Side chains at the interface of a nanobody and an Aspergillus ABM domain protein

The target is an ABM domain-containing protein from Aspergillus: MSSDAIYNIVKLVPKPGKYDEVVEAFAALAKHIETHEPKTQIYFAIRPEGTDELIIVEKYTDAANLKEHALTQEFKNFSRRLAPCLAQPPEMKRSKFLTGFDGRSKI

The starting binder is a nanobody of 116 residues: QLQLVESGGGLVQAGGSMRLSCAASGTFSVLSMGWHRQAPGKQRELVAKIFNGNTKYDDSVKGRFTISRDNTKNTVYLQMNSLKVEDTAVYYCAARTMADFATPYWGQGTQVTVSS

Computed backbone of the complex, before any changes:
Amino acid sequence: MSSDAIYNIVKLVPKPGKYDEVVEAFAALAKHIETHEPKTQIYFAIRPEGTDELIIVEKYTDAANLKEHALTQEFKNFSRRLAPCLAQPPEMKRSKFLTGFDGRSKI
Amino acid sequence: QLQLVESGGGLVQAGGSMRLSCAASGTFSVLSMGWHRQAPGKQRELVAKIFNGNTKYDDSVKGRFTISRDNTKNTVYLQMNSLKVEDTAVYYCAARTMADFATPYWGQGTQVTVSS
């Protein structure tokens, strides 16, 4: 694992009736990142069982990658679309890799 | 980067009113905004914050202070009514971005002095 890699864990809580809109907004951004931001290594959302919440898991190569991502028009568009859909502010835990693995070689 | 420019502070008599403004400019999208204050010899404390039309106030200012935001100008306001001497402090604007929500940007602060 690169010692420069940055992991973000983000919790989003949509307003009642806005869950699908939040998922759609994230999916559009994730598709853009997959195609145009190859330095961003992990970018997906998961749903904790029994909730209407999203946990976003992100991995950037380094701080420069994170900064470049944050300045894109696509991220700004996502932020504008997302904000009115949230019941509370996002919760973010910026982290460094500790132990384990986040990829598996194909056999 | 994000820059915050505060205005509206000064001297006011107890019972009076004052309005603070803070404009955000820069390359990052602003998600939430708020006001904190630091009285002499005390720690910086939350006064009011606004996120997506939802407001939260410190108990000591509820009913007297109103936070509002003009999203088209990325500007937050603090209307302070029925001012008390204990409201005397340096008032700081704070803003948070989606890119790094955990770390607020701060203005330079504006002095509010309430005389009896």

Residues are numbered sequentially along each chain, without an antibody numbering scheme. The site on the target runs from a helical stretch, Ala70 to Pro84, through a loop, Leu86 to Pro90, into a strand bearing Met92 and Arg94. The binder's CDR1 lies mainly against the helical stretch, CDR2 meets its end and the loop, and CDR3 spans all three parts.

All structures and binding effects here are computed, and none has been tested by experiment. Each variant makes substitutions in the incumbent, the best binder so far, and is compared with it.

1. Q: How does binding shift, if at all, with phenylalanine in place of Met98? A: It is predicted to stay about level. In CDR3, Met98 rests against the target's Phe75, Ser79, Leu82 and Pro90. The ring keeps these partners and adds Ala83 and Leu86. This largely nonpolar patch seems to accept either hydrophobic side chain, with no clear reward for the wider reach. The starting design remains the incumbent.

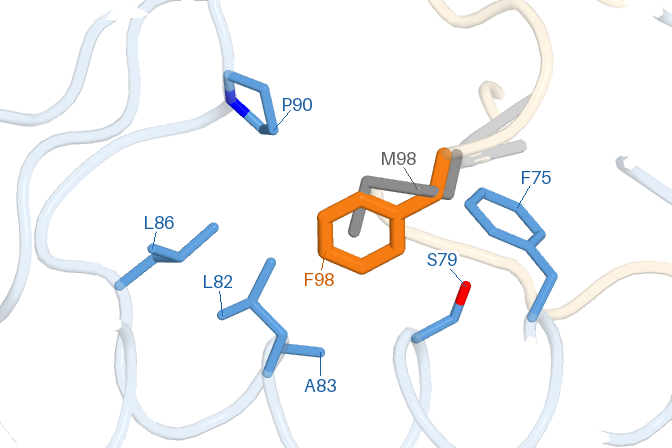
Phenylalanine (orange) in place of Met98 (gray), with target residues in blue, including Phe75, Leu82 and Pro90. These views use one predicted model apiece and draw its polar contacts as dashes; some don't hold up in repeat predictions, and the text doesn't count them.

2. Q: Does asparagine in place of Ala102 do anything to binding? A: Yes, it strengthens predicted binding. Ala102 of CDR3 only grazes the target's Met92, whereas asparagine packs against that residue and hydrogen-bonds to its backbone. A short amide is well suited to pairing with a strand's exposed backbone, which probably explains the gain. Asn102 is carried forward.

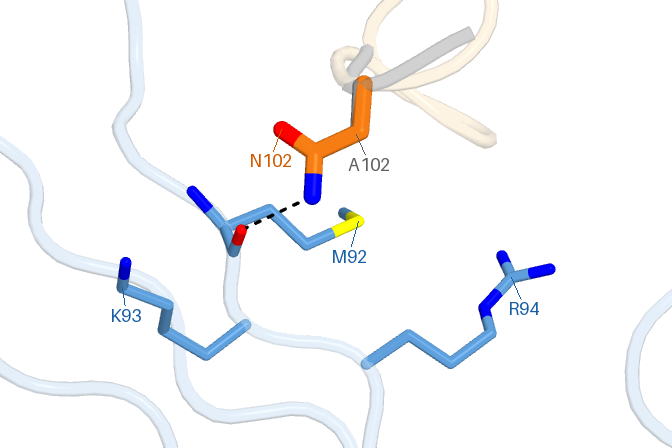
Asparagine in place of Ala102, beside the target's Met92, Lys93 and Arg94.

3. Q: With tyrosine in place of Phe51 and methionine in place of Asn52, does binding go down? A: Yes, it is predicted to fall steeply. In the incumbent's CDR2, Phe51 lies on the target's Leu86, Gln88 and Pro89, while Asn52 hydrogen-bonds to the backbone of Ala83 and Leu86. The variant cannot be placed reliably on the target. Methionine lacks the amide for those bonds and tyrosine adds a hydroxyl to accommodate, so either could be responsible. Neither is kept.

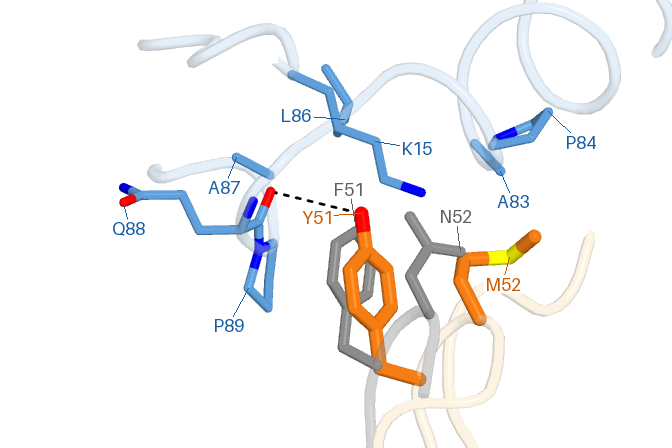
Tyrosine in place of Phe51 and methionine in place of Asn52, with the target's Ala83, Leu86, Gln88 and Pro89.

4. Q: Is glutamate in place of Gly53 an improvement or a regression? A: A predicted improvement. Gly53 of CDR2 has no lasting contact, but glutamate forms a salt bridge with the target's Lys15. The binder's Asn54 also gains a hydrogen bond to the backbone of the target's Ala87. Both may contribute, and Glu53 joins the incumbent.

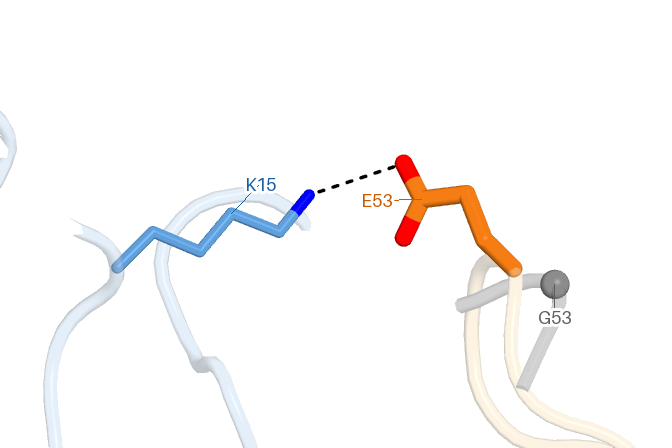
Glutamate in place of Gly53, with the target's Lys15.

5. Q: What is the net effect of glycine in place of Met98? A: A net loss in modelled binding. The incumbent's methionine sits against the target's Phe75, Phe78, Leu82 and Pro90, while glycine merely brushes Phe75 and Met92. A new backbone hydrogen bond from the binder's Thr27 to the target's Lys76 apparently cannot repay the lost hydrophobic packing. Met98 stays.

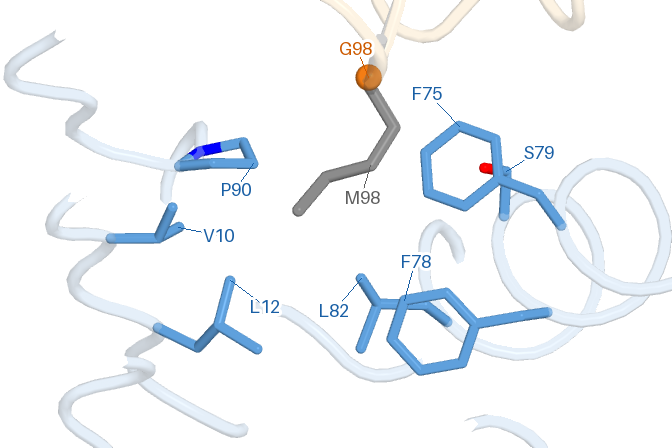
Glycine in place of Met98, with the target's Phe75, Phe78, Leu82 and Pro90.

6. Q: How does binding shift, if at all, with leucine in place of Phe101? A: It shifts downward in the prediction. This CDR3 position moves from the target's Pro89 and Pro90 to Pro90 and Met92. The binder's Met98 picks up the target's Ser79, but its neighbour Ala99 loses a backbone hydrogen bond to the target's Arg94. The cost may lie in how the loop resettles, and the incumbent stands.

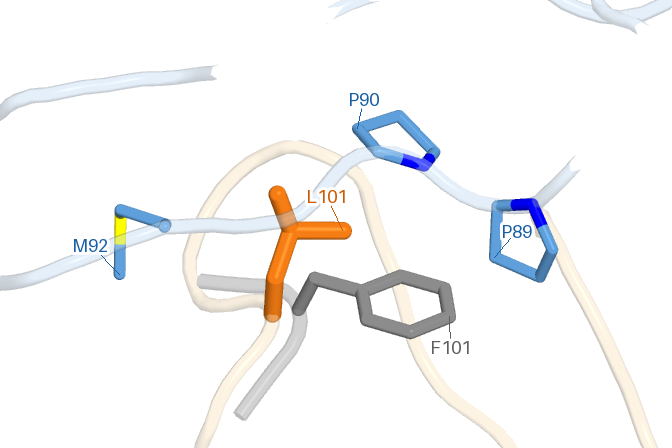
Leucine in place of Phe101, with the target's Pro89, Pro90 and Met92.

7. Q: Do leucine in place of Phe28 and lysine in place of Asn52 do anything to binding? A: Yes, they are expected to weaken it greatly. Phe28 of CDR1 contacts the target's Leu71 and Lys76 in the incumbent, and the variant yields no trustworthy complex to compare. Lysine is probably too long to reproduce the bonds of Asn52 to the target backbone, though the smaller residue at 28 may matter too. Both are dropped.

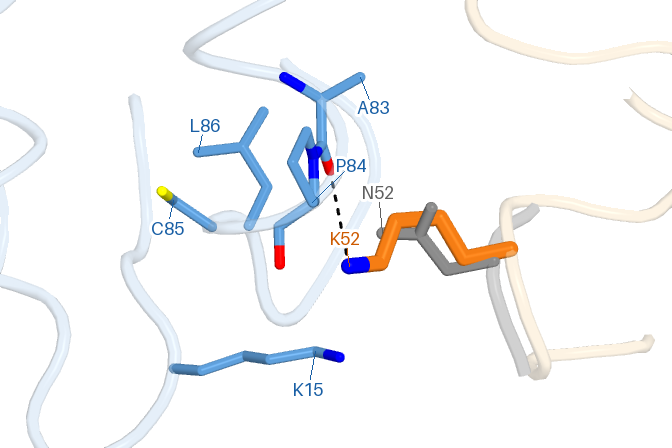
Lysine in place of Asn52, with the target's Lys15, Ala83 and Leu86.

8. Q: With glutamine in place of Met98, does binding go down? A: Yes, computed binding drops sharply. Glutamine touches the target's Phe75 and Ser79 but gives up Phe78, Leu82 and Pro90, and the binder's Leu31 leaves the target's Ala83. Since glutamine and methionine are similar in size, the likely trouble is a polar amide on a nonpolar patch. Met98 is retained.

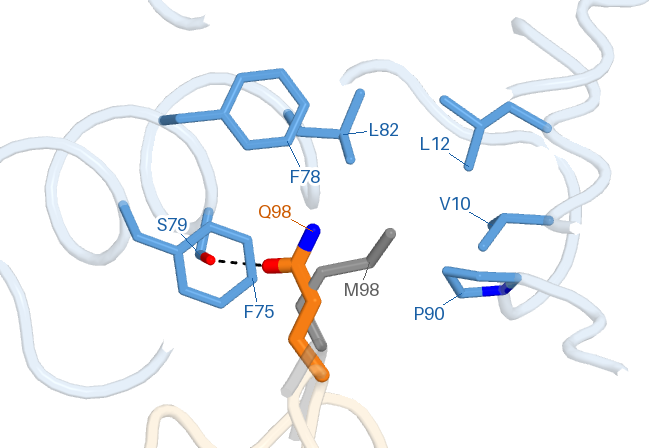
Glutamine in place of Met98, with the target's Phe75, Phe78, Ser79 and Leu82.

9. Q: Is phenylalanine in place of Leu31 an improvement or a regression? A: A predicted regression. Leu31 of CDR1 bridges the target's Ala83 and Pro90. The ring instead lies along Ser79, Leu82 and Ala83, all in the helical stretch. The space may suit a compact aliphatic group better, and Leu31 stays.

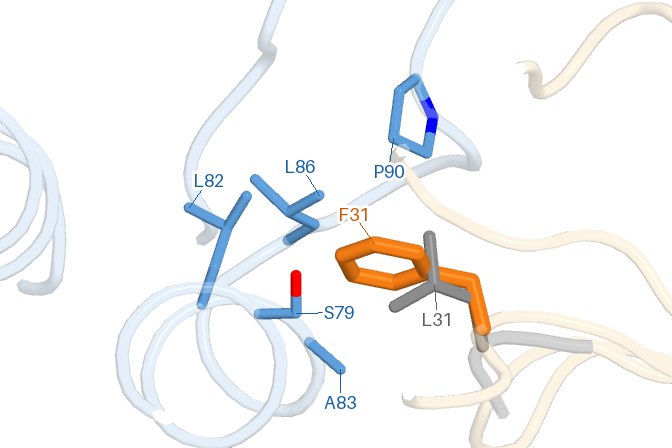
Phenylalanine in place of Leu31, with the target's Ser79, Leu82, Ala83 and Pro90.

10. Q: What is the net effect of glutamate in place of Asp100? A: A net loss in predicted binding. Both acids form a salt bridge from CDR3 to the target's Arg94, but only aspartate also packs against it. The extra methylene probably loosens that fit, even though the binder's Phe28 gains contact with the target's Ala70. The incumbent keeps Asp100.

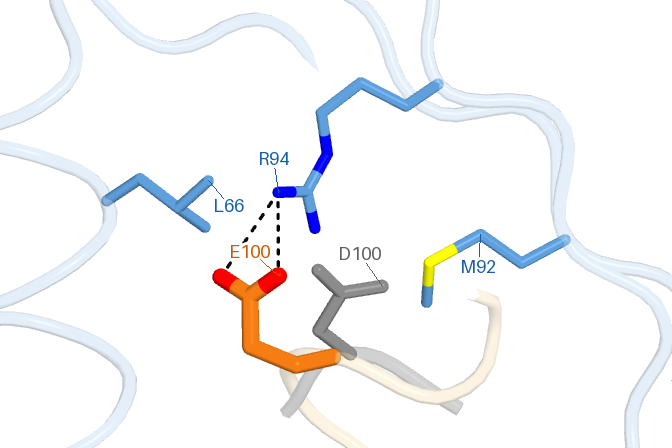
Glutamate in place of Asp100, with the target's Leu66, Met92 and Arg94.

11. Q: How does binding shift, if at all, with glutamine in place of Asn52 and methionine in place of Asn102? A: Modelled binding shifts far downward. Gln52 still bonds to the backbone of the target's Ala83 and Leu86 and adds a hydrogen bond to Lys15. Met102 lies against the target's Met92 and Lys93 but forfeits the bond to the Met92 backbone. That loss is a plausible cause, although the longer amide at 52 could also carry a cost. Neither is adopted.

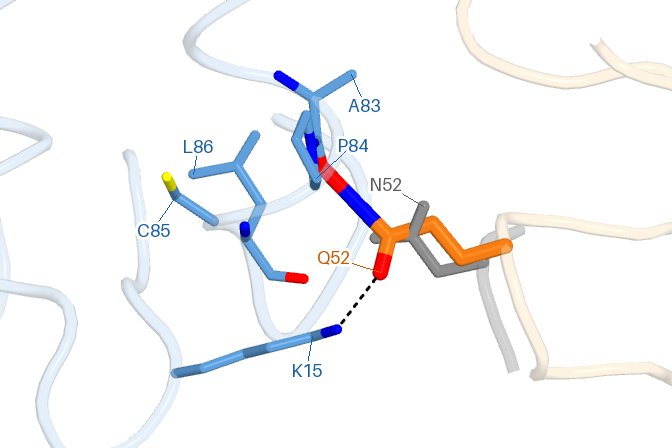
Glutamine in place of Asn52, with the target's Lys15, Ala83 and Leu86.

12. Q: Does tryptophan in place of Leu31 do anything to binding? A: Yes, it is predicted to weaken it. Tryptophan keeps the target's Ala83 and Pro90 and adds Ser79, Leu82 and Leu86, so the contacts alone do not explain the result. With both aromatic substitutions faring worse, excess bulk is a reasonable guess. Leu31 remains.

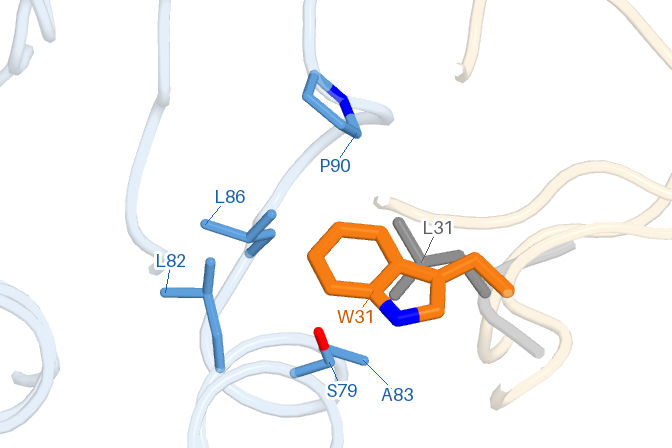
Tryptophan in place of Leu31, with the target's Ser79, Leu82, Ala83, Leu86 and Pro90.

13. Q: With isoleucine in place of Asn52, does binding go down? A: Yes, by a large predicted margin. No dependable bound arrangement emerges, but an isoleucine side chain cannot make asparagine's hydrogen bonds to the backbone of the target's Ala83 and Leu86. This substitution isolates position 52 and suggests that its small polar group is an anchor. Asn52 stays.

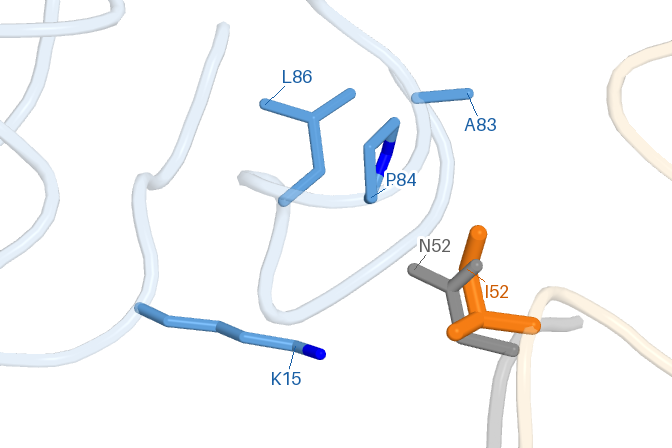
Isoleucine in place of Asn52, with the target's Ala83, Pro84 and Leu86.

14. Q: Is the variant with glutamate in place of Ser29 and tryptophan in place of Phe101 an improvement or a regression? A: A computed regression. In CDR1, Glu29 keeps serine's contacts with the target's Ser79 and Arg80 and adds a salt bridge to Arg80. Trp101 still covers the target's Pro89 and Pro90 and adds a hydrogen bond to the Pro90 backbone. The binder's Thr27 and Phe28 also gain contacts, with the target's Lys76 and Ala70 respectively. These gains leave the decline unexplained, and the incumbent is unchanged.

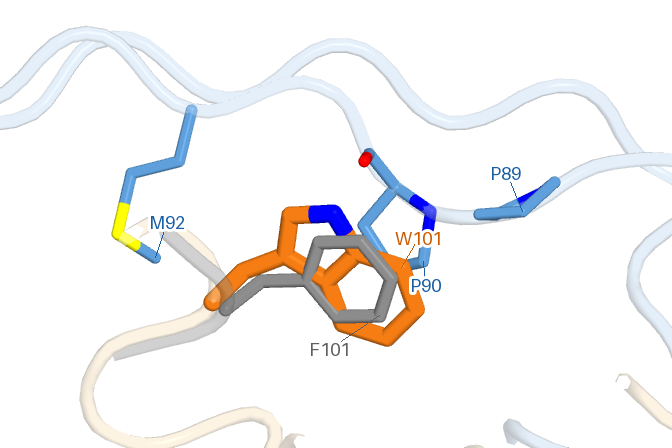
Tryptophan in place of Phe101, with the target's Pro89, Pro90 and Met92.

15. Q: What is the net effect of phenylalanine in place of Asn102? A: A large net loss in expected binding. The ring spreads over the target's Met92, Lys93 and Arg94, but the hydrogen bond to the Met92 backbone disappears. Arg94 loses its hydrogen bond with the binder's Ala99 and its salt bridge with Asp100, and the binder's Phe28 leaves the target's Leu71. Bulk here seems to disrupt a whole polar network, so Asn102 stays.

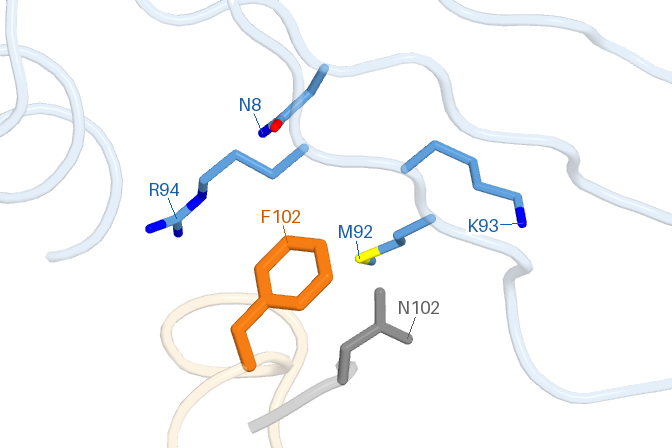
Phenylalanine in place of Asn102, with the target's Met92, Lys93 and Arg94.

16. Q: How does binding shift, if at all, with aspartate in place of Phe51? A: It shifts steeply downward in the prediction. Phe51 covers the target's Leu86, Gln88 and Pro89, while the variant's placement is too uncertain to assign contacts. A small charged group that favors water is presumably a poor substitute for the ring on this surface. Phe51 is kept.

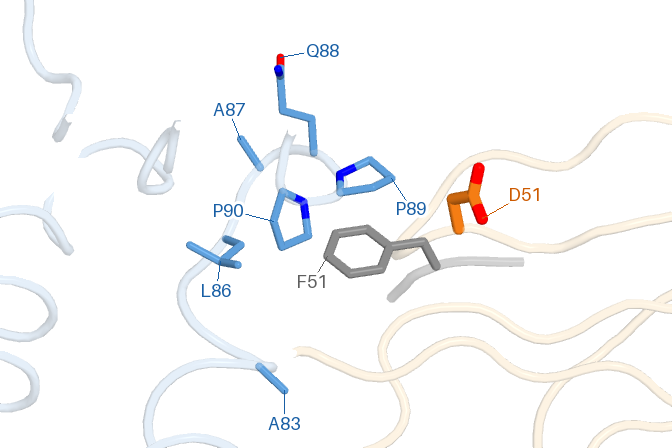
Aspartate in place of Phe51, with the target's Leu86, Gln88 and Pro89.

17. Q: Do tyrosine in place of Ser29 and methionine in place of Phe101 do anything to binding? A: Yes, together they strengthen predicted binding. Tyr29 retains the target's Ser79 and Arg80 and extends to Ala83, while the binder's Phe28 gains the target's Ala70. Met101 holds the target's Pro90 and trades Pro89 for Met92. Leucine makes the same trade in variant 6 and fares worse, so those contacts alone do not decide the outcome. Neither substitution can be credited separately, and both enter the incumbent.

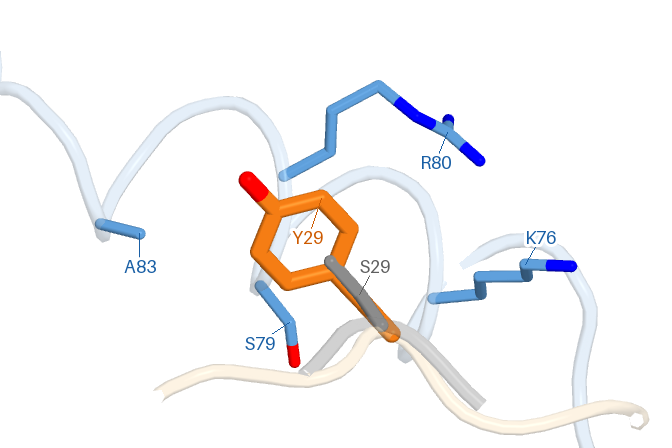
Tyrosine in place of Ser29, with the target's Ser79, Arg80 and Ala83.

18. Q: With valine in place of Tyr29 and glycine in place of Asn102, does binding go down? A: Yes, modelled binding falls a long way. Valine keeps the target's Ser79 and Arg80 but exchanges Ala83 for Lys76. Glycine hardly reaches the target's Met92 and loses the bond to its backbone, and the binder's Asp100 loses its salt bridge with the target's Arg94. A weaker hold on the strand would fit the other results at 102, though valine may share the blame. The incumbent stands.

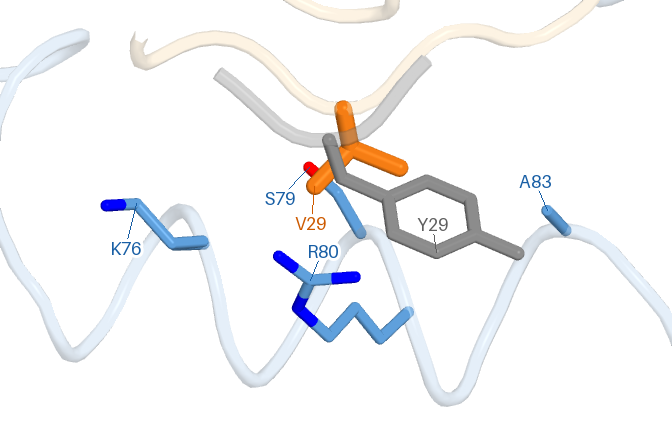
Valine in place of Tyr29, with the target's Lys76, Ser79, Arg80 and Ala83.

The best design overall is variant 17, carrying Tyr29, Glu53, Met101 and Asn102. It is predicted to bind far better than the starting design, and its interface is modelled with confidence.

Its sequence is: QLQLVESGGGLVQAGGSMRLSCAASGTFYVLSMGWHRQAPGKQRELVAKIFNENTKYDDSVKGRFTISRDNTKNTVYLQMNSLKVEDTAVYYCAARTMADMNTPYWGQGTQVTVSS

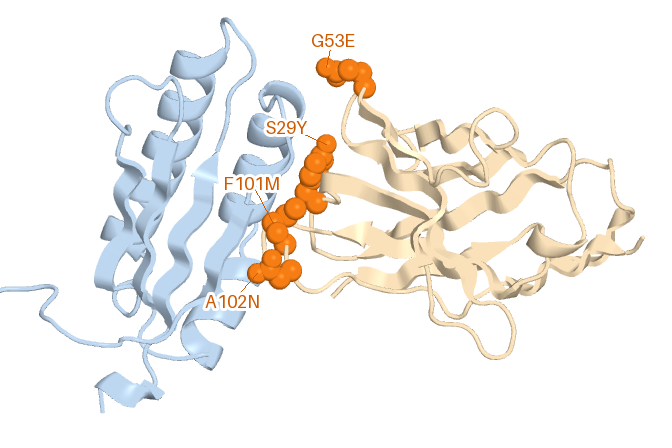
The whole final complex, with the target in pale blue, the binder in pale orange and the side chains that differ from the start as orange spheres.

What, then, does this target want from a binder? The predictions favor a hydrophobic centre: methionine or phenylalanine at binder position 98 against the target's Phe75, Leu82 and Pro90, leucine at 31 between helix and loop, and phenylalanine at 51 on the loop. Around it they favor polar groups of fitting length: asparagines at 52 and 102 to bond with the target backbone, glutamate at 53 for the target's Lys15, and aspartate at 100 for its Arg94. Tyrosine at 29 and methionine at 101 are favored as a pair.

The predictions argue against glycine or glutamine at 98, aromatic bulk at 31 or 102, an acid at 51, a longer acid at 100, leucine at 101, and the pairing of Glu29 with Trp101. Every variant that gives up Asn52 or Asn102 is predicted to bind far worse, so the designs favored keep those backbone partners and the hydrophobic centre intact, however many new contacts an alternative offers.